# Nanobody interface review: a Eubacteriales nucleotidyltransferase

The target is a nucleotidyltransferase from unclassified Eubacteriales.

Target sequence: MNSTIILNTIKKYRNNFIEYGISKIGLFGSYINDSNNEESDIDILIKFEEGKKNFDNYISIKFLLEDIFNKKVDLVDEDCIREELKYSILGSVMYV

Starting nanobody binder, numbered sequentially along the chain: EVQLVESGGGLVQAGGSLRLSCVASGIKDGIGAMAWYRQPPGNERDWVATIGSRETAYADSVKGRFTVSRDNAKNTLYLQMNSLEPEDTATYYCWDFRNIIWGQGTLVTVSS

The two are predicted to dock like this:
């Protein structure tokens, strides 16, 4: 499984992301850097629409993505990125 | 095309047990991630439990008492409810994350 396959698969579920209040979704981490293996988690960056950030929407996106990929997904909120990681993540992310 | 039908609700005394079922029809590749929600009378719908391909999660109020499970061969989601309390009285709904669809609900009433 490579970054192109992951990104194209995510595109198929656009209506689900709208339902769960997601305005932006992208891939970063080992799958973008070609350092992934079979044990690698999928690192996903999301941004919620204004007023849509809540536990219910967060858990819905996490379970949906893990179901789609049958792999652990590390879900990172764009608005909550630690300052020291911000340039690294945002500079490498591939948005859908 | 996808439909979810809950069943198994009813009247039960506090301390009792009940098992709810949610049968999915129109599914071509088996059921994916699913959840149980409940709506107490006069209140908003609350999350109860979620089952996905890798893990399950439970609301704190039901941990240790409720167990979510599924039978992919029958496209059926289950909720085993033990040690029921009057506060568990609600209409219980199943939810399909992929198909963005609710079931019709099944009423559970727990009497003291």
């Amino acid at each position: 499984m490579n970054s192109t396959i992951i990104l194209n698969t995510i595109k198929k579920y656009r209506n689900n992301f709208i339902e769960y209040g997601i305005s932006k979704i992208g891939l970063f981490g080992s799958y973008i850097n070609d350092s992934n293996n079979e044990e690698s988690d999928i690192d996903i960056l999301i941004k919620f629409e204004e007023g849509k950030k809540n536990f219910d929407n967060y858990i819905s996106i996490k379970f949906l993505l893990e179901d789609i990929f049958n792999k652990k997904v590390d879900l990172v909120d764009e608005d909550c990125i630690r300052e020291e990681l911000k340039y690294s993540i945002l500079g490498s992310v591939m948005y859908v | 095309e996808v439909q979810l039908v809950e069943s198994g609700g009813g009247l039960v005394q506090a301390g009792g047990s009940l098992r709810l079922s949610c049968v999915a029809s129109g599914i071509k590749d088996g059921i994916g991630a699913m959840a149980w929600y409940r709506q107490p009378p006069g209140n908003e719908r609350d999350w109860v439990a979620t089952i996905g391909s890798r893990e399950t999660a439970y609301a704190d109020s039901v941990k240790g008492r409720f167990t979510v499970s599924r039978d992919n061969a029958k496209n059926t989601l289950y909720l085993q409810m033990n040690s029921l309390e009057p506060e568990d009285t609600a209409t219980y709904y199943c939810w399909d994350f992929r198909n963005i669809i609710w079931g019709q609900g099944t009423l559970v009433t727990v009497s003291s």

Every structure and outcome here comes from computational prediction, and none is measured.

## CDR1 and CDR2 beside target Phe63 and Glu66

The first trial changes binder glycine 52 to arginine, where the glycine only grazes target Phe63. Predicted affinity worsens sharply, and no reliable bound arrangement emerges. There is probably no room for a long side chain here. The parent sequence, meaning the best design so far, stays unchanged.

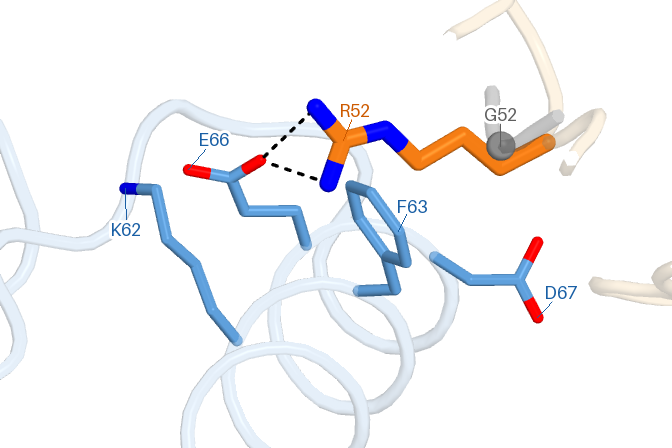
Glycine 52 to arginine near target Lys62, Phe63, Glu66 and Asp67, with the old side chain gray, the new one orange and target residues blue. Dashes in these pictures mark polar contacts in a single prediction; some don't hold up in repeat predictions, and the text doesn't count them.

The next trial pairs isoleucine 31 to glycine with glutamate 55 to arginine. Ile31 has no consistent target contact, while Glu55 rests on target Phe63, close to the like-charged Glu66. Carrying both, the modelled complex appears less stable than the parent's. Arg55 forms a salt bridge with target Glu66 but approaches the positive Lys62, and binder Ala33 and Ser53 each lose a contact. Either substitution could be responsible, and neither is kept.

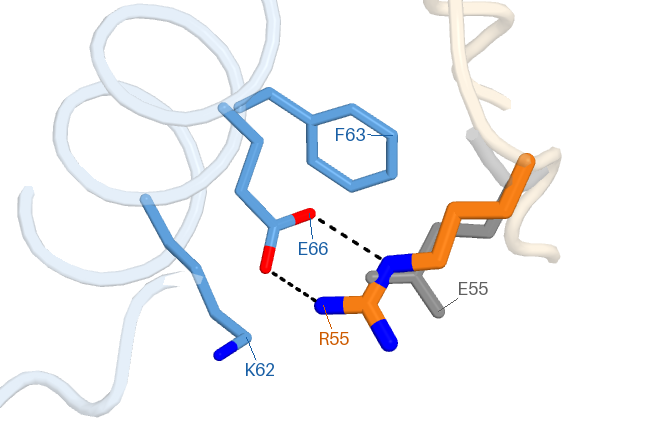
Glutamate 55 to arginine, with target Lys62, Phe63 and Glu66.

Glycine 32 to arginine comes with serine 53 to arginine. Gly32 skims target Asp67, and Ser53 hydrogen-bonds to the backbone of target Glu66. Introducing the pair decreases predicted affinity, so it is dropped. Both arginines reach target Asp67, and Arg53 adds a salt bridge there and hydrogen bonds to its backbone and to Asn70. These favorable-looking contacts do not explain the loss.

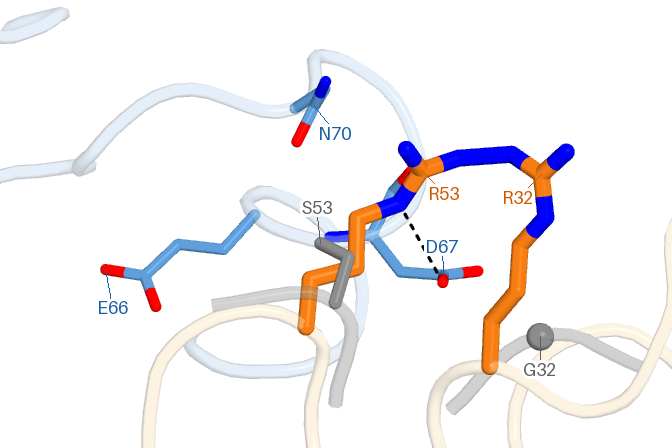
Serine 53 to arginine and glycine 32 to arginine, with target Glu66, Asp67 and Asn70.

Arginine 54 to phenylalanine alters a residue lying against target Glu66, Lys71 and Lys72. Predicted binding is higher, and this becomes the parent sequence. Phe54 keeps those neighbors and adds target Asn70. The ring likely fits against the lysines' hydrocarbon stems without bringing another positive charge near them. Elsewhere, binder Glu55 gains a salt bridge to target Lys72 and Arg98 reaches target Tyr13, although binder Tyr37 loses target Asp56 and Ser53 loses its hydrogen bond.

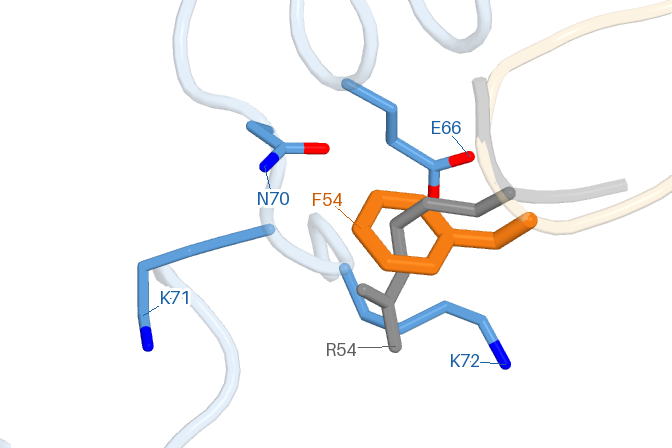
Arginine 54 to phenylalanine, with target Glu66, Asn70, Lys71 and Lys72.

Isoleucine 31 to glycine is now tried alone, at a position still lacking steady contact. Predicted affinity worsens, and Ile31 stays. Gly31 brushes target Asp67 and binder Tyr37 regains target Asp56, so the contacts offer no explanation. Glycine may loosen CDR1, which could also account for the earlier paired loss.

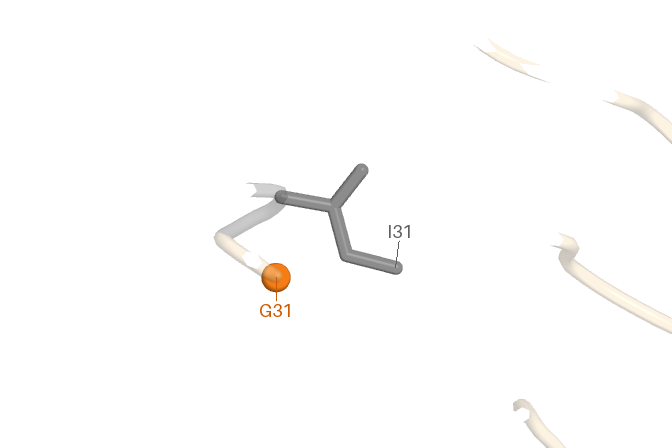
Isoleucine 31 to glycine, with no target residue close enough to draw.

## CDR2 and CDR3 along the target helices

Glutamate 55 to arginine returns alongside phenylalanine 97 to lysine. Glu55 lies on target Phe63, near Glu66 and paired with Lys72. Phe97 contacts target Tyr20, Ser60 and Leu64, with backbone hydrogen bonds to Asn16 and Tyr20. The modelled complex appears far more stable, and both substitutions enter the parent sequence.

Lys97 keeps the backbone bonds, gives up target Leu64, and adds a salt bridge to Asp56 and a hydrogen bond to Ser60. Binder Tyr37 and Trp47 also engage target Asp56. Arg55 stays on target Phe63, near Lys62. Lysine's reach to a polar, acidic patch is a plausible source of the gain, but the trial does not separate the two changes.

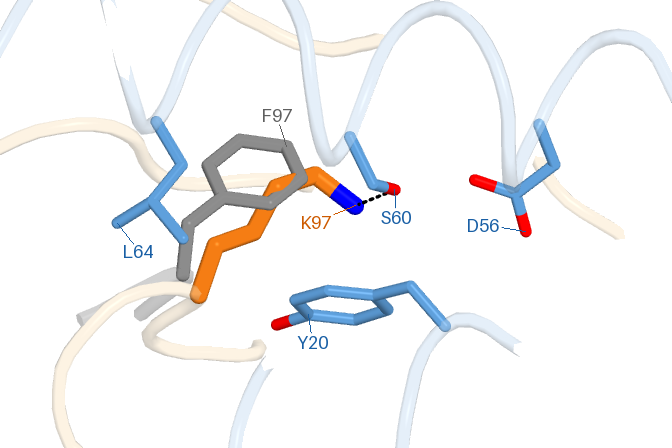
Phenylalanine 97 to lysine, with target Tyr20, Asp56, Ser60 and Leu64.

Phenylalanine 54 to arginine is combined with isoleucine 100 to arginine. Phe54 covers target Glu66 and Asn70 through Lys72, while Ile100 meets target Asn15, Asn16 and Glu19. Introducing these decreases predicted affinity, and neither is retained. Arg100 keeps the same neighbors without forming a salt bridge, and Arg54 loses target Asn70. This agrees with the earlier preference for Phe54, though Arg100 may contribute.

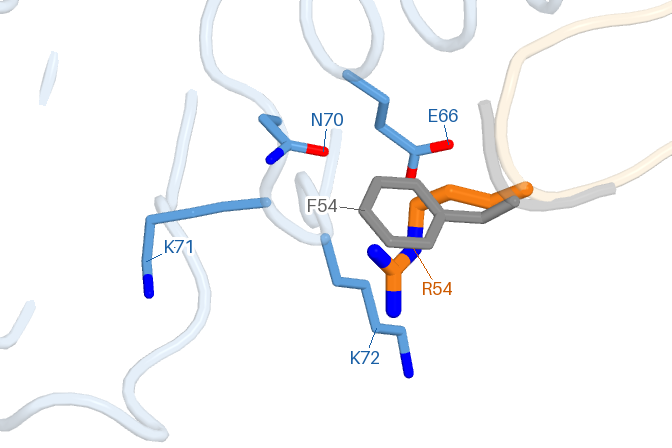
Phenylalanine 54 to arginine, with target Glu66, Asn70, Lys71 and Lys72.

Serine 53 to alanine removes a hydroxyl from a residue now only skimming target Glu66 and Asp67. Predicted binding is steady. Ala53 still grazes target Glu66, suggesting that the hydroxyl contributes little. The parent sequence keeps serine.

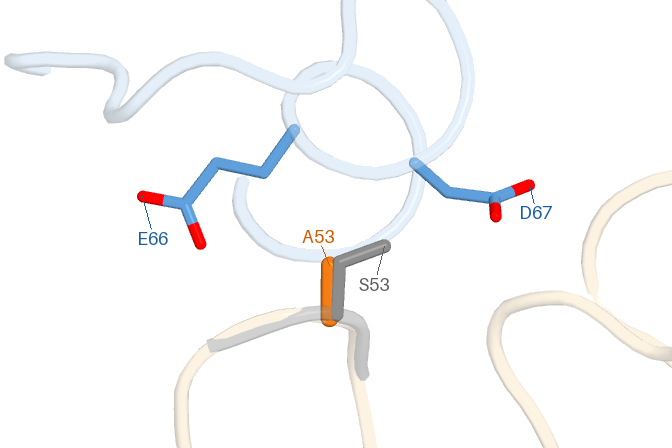
Serine 53 to alanine, with target Glu66 and Asp67.

Glycine 52 to alanine accompanies arginine 98 to glutamine. Gly52 sits at the edge of target Phe63. Arg98 contacts target Tyr13 and Leu64, forms a salt bridge with Asp67, and bonds to Asn16 through its backbone. Predicted affinity worsens greatly, and the pair is discarded. No dependable pose is found. Glutamine cannot make the salt bridge, and even a methyl group may crowd position 52, so either could be the cause.

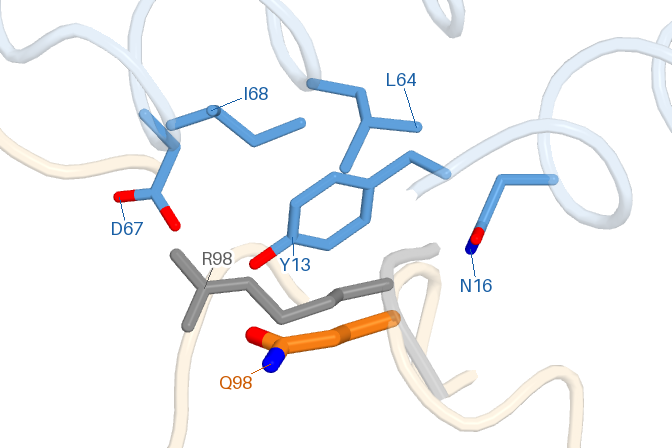
Arginine 98 to glutamine, with target Tyr13, Asn16, Leu64, Asp67 and Ile68.

The next substitutions are arginine 55 to tyrosine and threonine 56 to valine. Arg55 rests on target Phe63 near Lys62, and binder Thr56 just reaches the same ring. The modelled complex appears far less stable, leaving the parent sequence in place. Tyr55 retains target Phe63 and hydrogen-bonds to Lys72, while Val56 remains peripheral. Losing a positive charge near target Glu66 may matter, but the contacts hardly explain so large a drop.

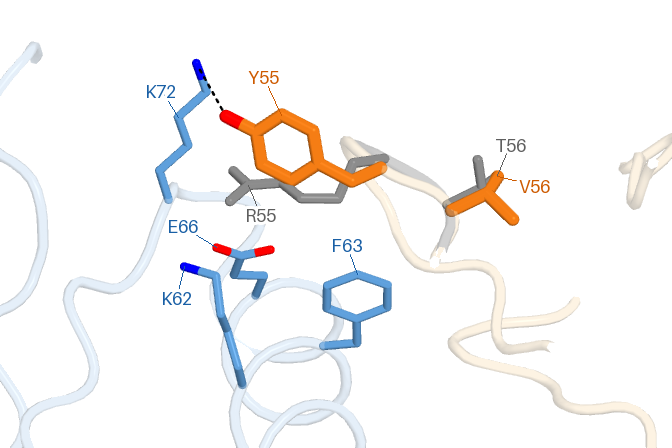
Arginine 55 to tyrosine and threonine 56 to valine, with target Lys62, Phe63, Glu66 and Lys72.

Glycine 52 to tyrosine and arginine 55 to glycine change two residues at target Phe63, the first grazing it and the second lying against it. Together they greatly decrease predicted affinity and are dropped. The model cannot place the binder with confidence. Every replacement of Gly52 has ended this way, consistent with a tight space, though removing Arg55 also takes away a contact.

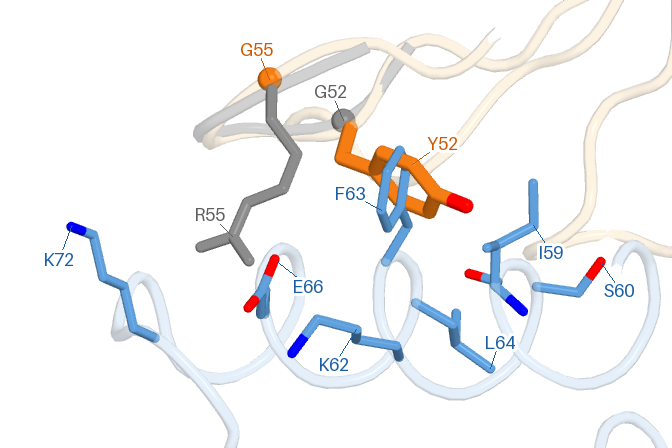
Glycine 52 to tyrosine and arginine 55 to glycine, overlaid on the earlier design's pose, with target Ile59, Ser60, Lys62, Phe63, Leu64, Glu66 and Lys72.

## CDR2 and the patch around target Tyr20

Isoleucine 51 to proline is paired with tryptophan 95 to arginine. Ile51 scarcely reaches target Phe63, while Trp95 contacts target Glu19 and Tyr20 and hydrogen-bonds to the latter. Predicted binding is steady, and the parent sequence stands. Pro51 remains marginal, and Arg95 trades the ring's contacts for a salt bridge to target Glu19, which may compensate. Binder Ala33 loses target Phe63, and Phe54 loses target Asn70.

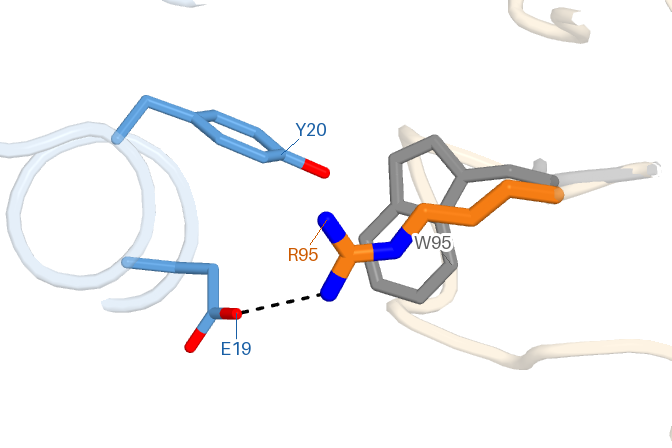
Tryptophan 95 to arginine, with target Glu19 and Tyr20.

Isoleucine 51 to leucine comes with arginine 55 to valine, again changing one light and one firm contact with target Phe63. Predicted affinity worsens sharply, and neither is kept. No credible pose results. Valine may be too short to replace arginine, although an effect of Leu51 on the loop cannot be excluded.

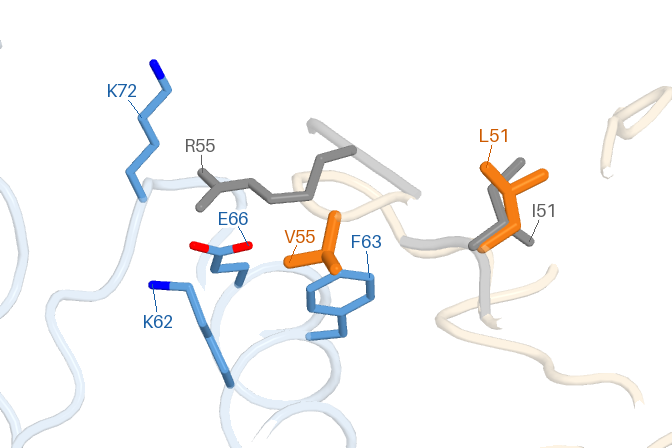
Arginine 55 to valine and isoleucine 51 to leucine, overlaid on the earlier design's pose, with target Lys62, Phe63, Glu66 and Lys72.

Phenylalanine 54 to tryptophan and isoleucine 100 to phenylalanine enlarge the residues facing target Glu66 and Asn70 through Lys72, and target Asn15, Asn16 and Glu19, respectively. The modelled complex appears far less stable, so both are rejected. Trp54 loses target Lys72. Phe100 reaches target Tyr20, while binder Trp95 stops packing against Glu19 and Tyr20. Extra bulk at either site may disturb the fit.

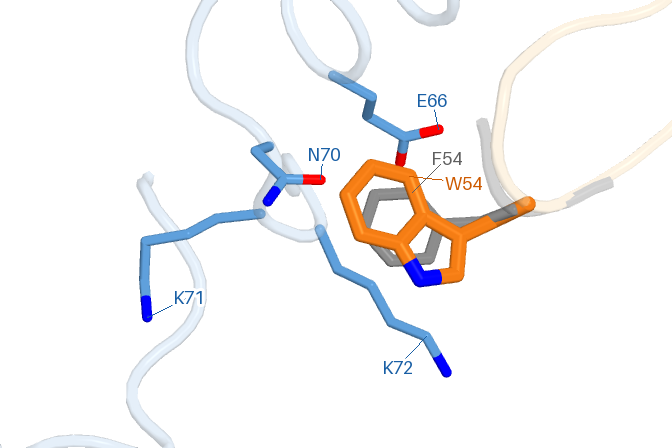
Phenylalanine 54 to tryptophan, with target Glu66, Asn70, Lys71 and Lys72.

Serine 53 to arginine is next joined by tryptophan 95 to asparagine. Ser53 skims target Glu66 and Asp67, and Trp95 engages target Glu19 and Tyr20. Introducing them increases predicted affinity, giving a new parent sequence. Arg53 lies against target Asn70 and hydrogen-bonds to it, whereas Asn95 has no lasting target contact. The added contact or the reduced bulk could help. Arg53 earlier appeared in a losing pair, so its value may depend on context.

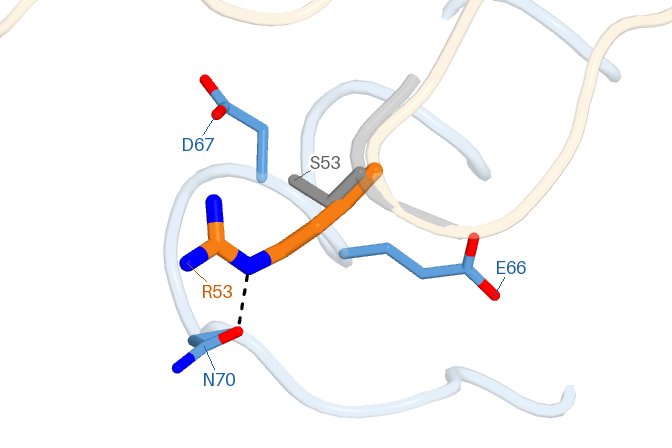
Serine 53 to arginine, with target Glu66, Asp67 and Asn70.

## CDR2 from target Ile59 to Lys72

Threonine 50 to valine is tried with phenylalanine 54 to glutamate. Thr50 touches target Ile59 and Phe63, and Phe54 still covers target Glu66 and Asn70 through Lys72. Predicted binding is lower, and the pair is not kept. Val50 preserves its contacts, but Glu54 holds none despite the nearby lysines. Binder Lys97 also loses its salt bridge, and Ala57 and Arg98 each lose a contact. Removal of the ring is the likelier cause.

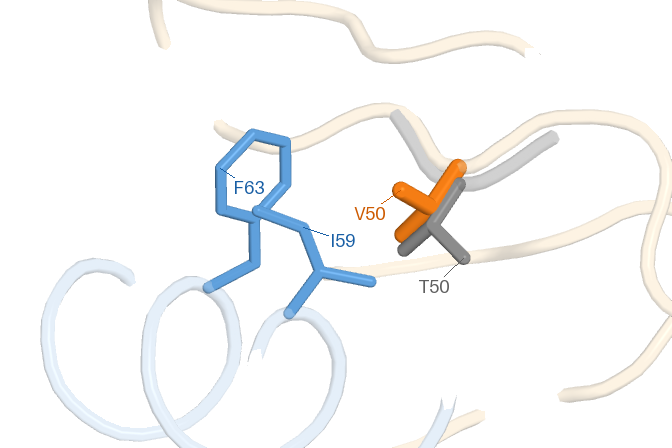
Threonine 50 to valine, with target Ile59 and Phe63.

Isoleucine 51 to threonine accompanies arginine 55 to lysine. Ile51 grazes target Phe63. Arg55 lies on that ring and, in this parent, pairs with target Glu66 near Lys62 and Lys72. Predicted affinity is maintained, and the parent sequence stays. Thr51 remains peripheral, while Lys55 keeps target Phe63 without the salt bridge or the close like charges. Another long, positive side chain seems to serve.

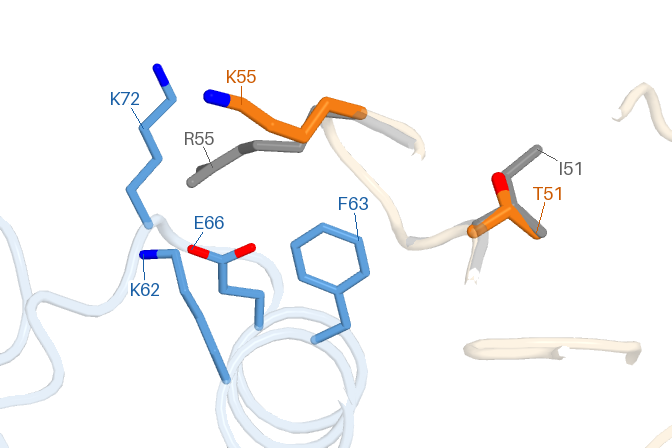
Arginine 55 to lysine and isoleucine 51 to threonine, with target Lys62, Phe63, Glu66 and Lys72.

Arginine 53 to leucine replaces a side chain that touches and hydrogen-bonds to target Asn70. The modelled complex appears about as stable as the parent's, and arginine stays. Leu53 keeps the contact without the bond, suggesting that neither charge nor hydrogen bonding is essential here.

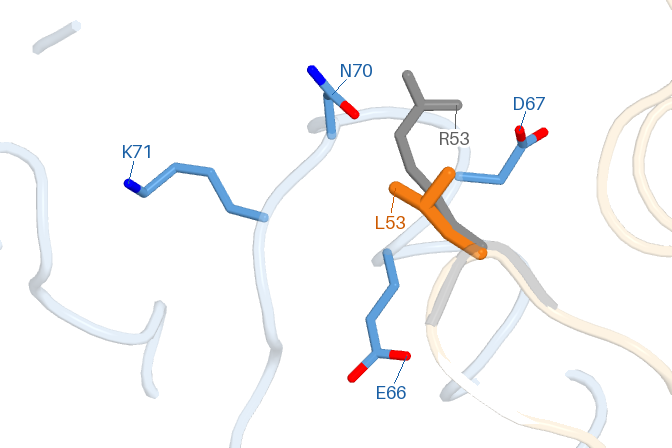
Arginine 53 to leucine, with target Glu66, Asp67, Asn70 and Lys71.

## The whole interface

The best design carries serine 53 to arginine, arginine 54 to phenylalanine, glutamate 55 to arginine, tryptophan 95 to asparagine and phenylalanine 97 to lysine. It is predicted to bind far better than the start, with a confidently modelled interface.

Final sequence: EVQLVESGGGLVQAGGSLRLSCVASGIKDGIGAMAWYRQPPGNERDWVATIGRFRTAYADSVKGRFTVSRDNAKNTLYLQMNSLEPEDTATYYCNDKRNIIWGQGTLVTVSS

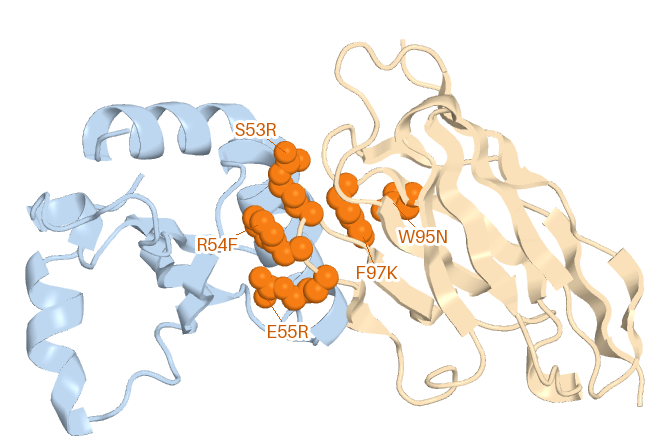
The final complex, with the target pale blue, the binder pale orange and side chains that differ from the start as orange spheres.

The predictions favor covering target Phe63 with binder Ala33, Thr50, Arg55 and Ala57, using a long, positive side chain at 55. They favor phenylalanine at 54 against target Glu66 and the Asn70 to Lys72 loop, the only gain isolated by a single substitution. In CDR3, they favor Lys97 reaching target Asp56 and Ser60, Arg98 pairing with target Asp67, and Ile100 beside target Asn15, Asn16 and Glu19. Framework Tyr37 and Trp47 complete the contact around target Phe55 and Asp56. Binder positions 53 and 95 appear more permissive.

The predictions argue against replacing binder Gly52 or putting glycine at 31. On evidence mostly from paired substitutions, they also disfavor charged or larger residues at 54, uncharged residues at 55, and more bulk at 100.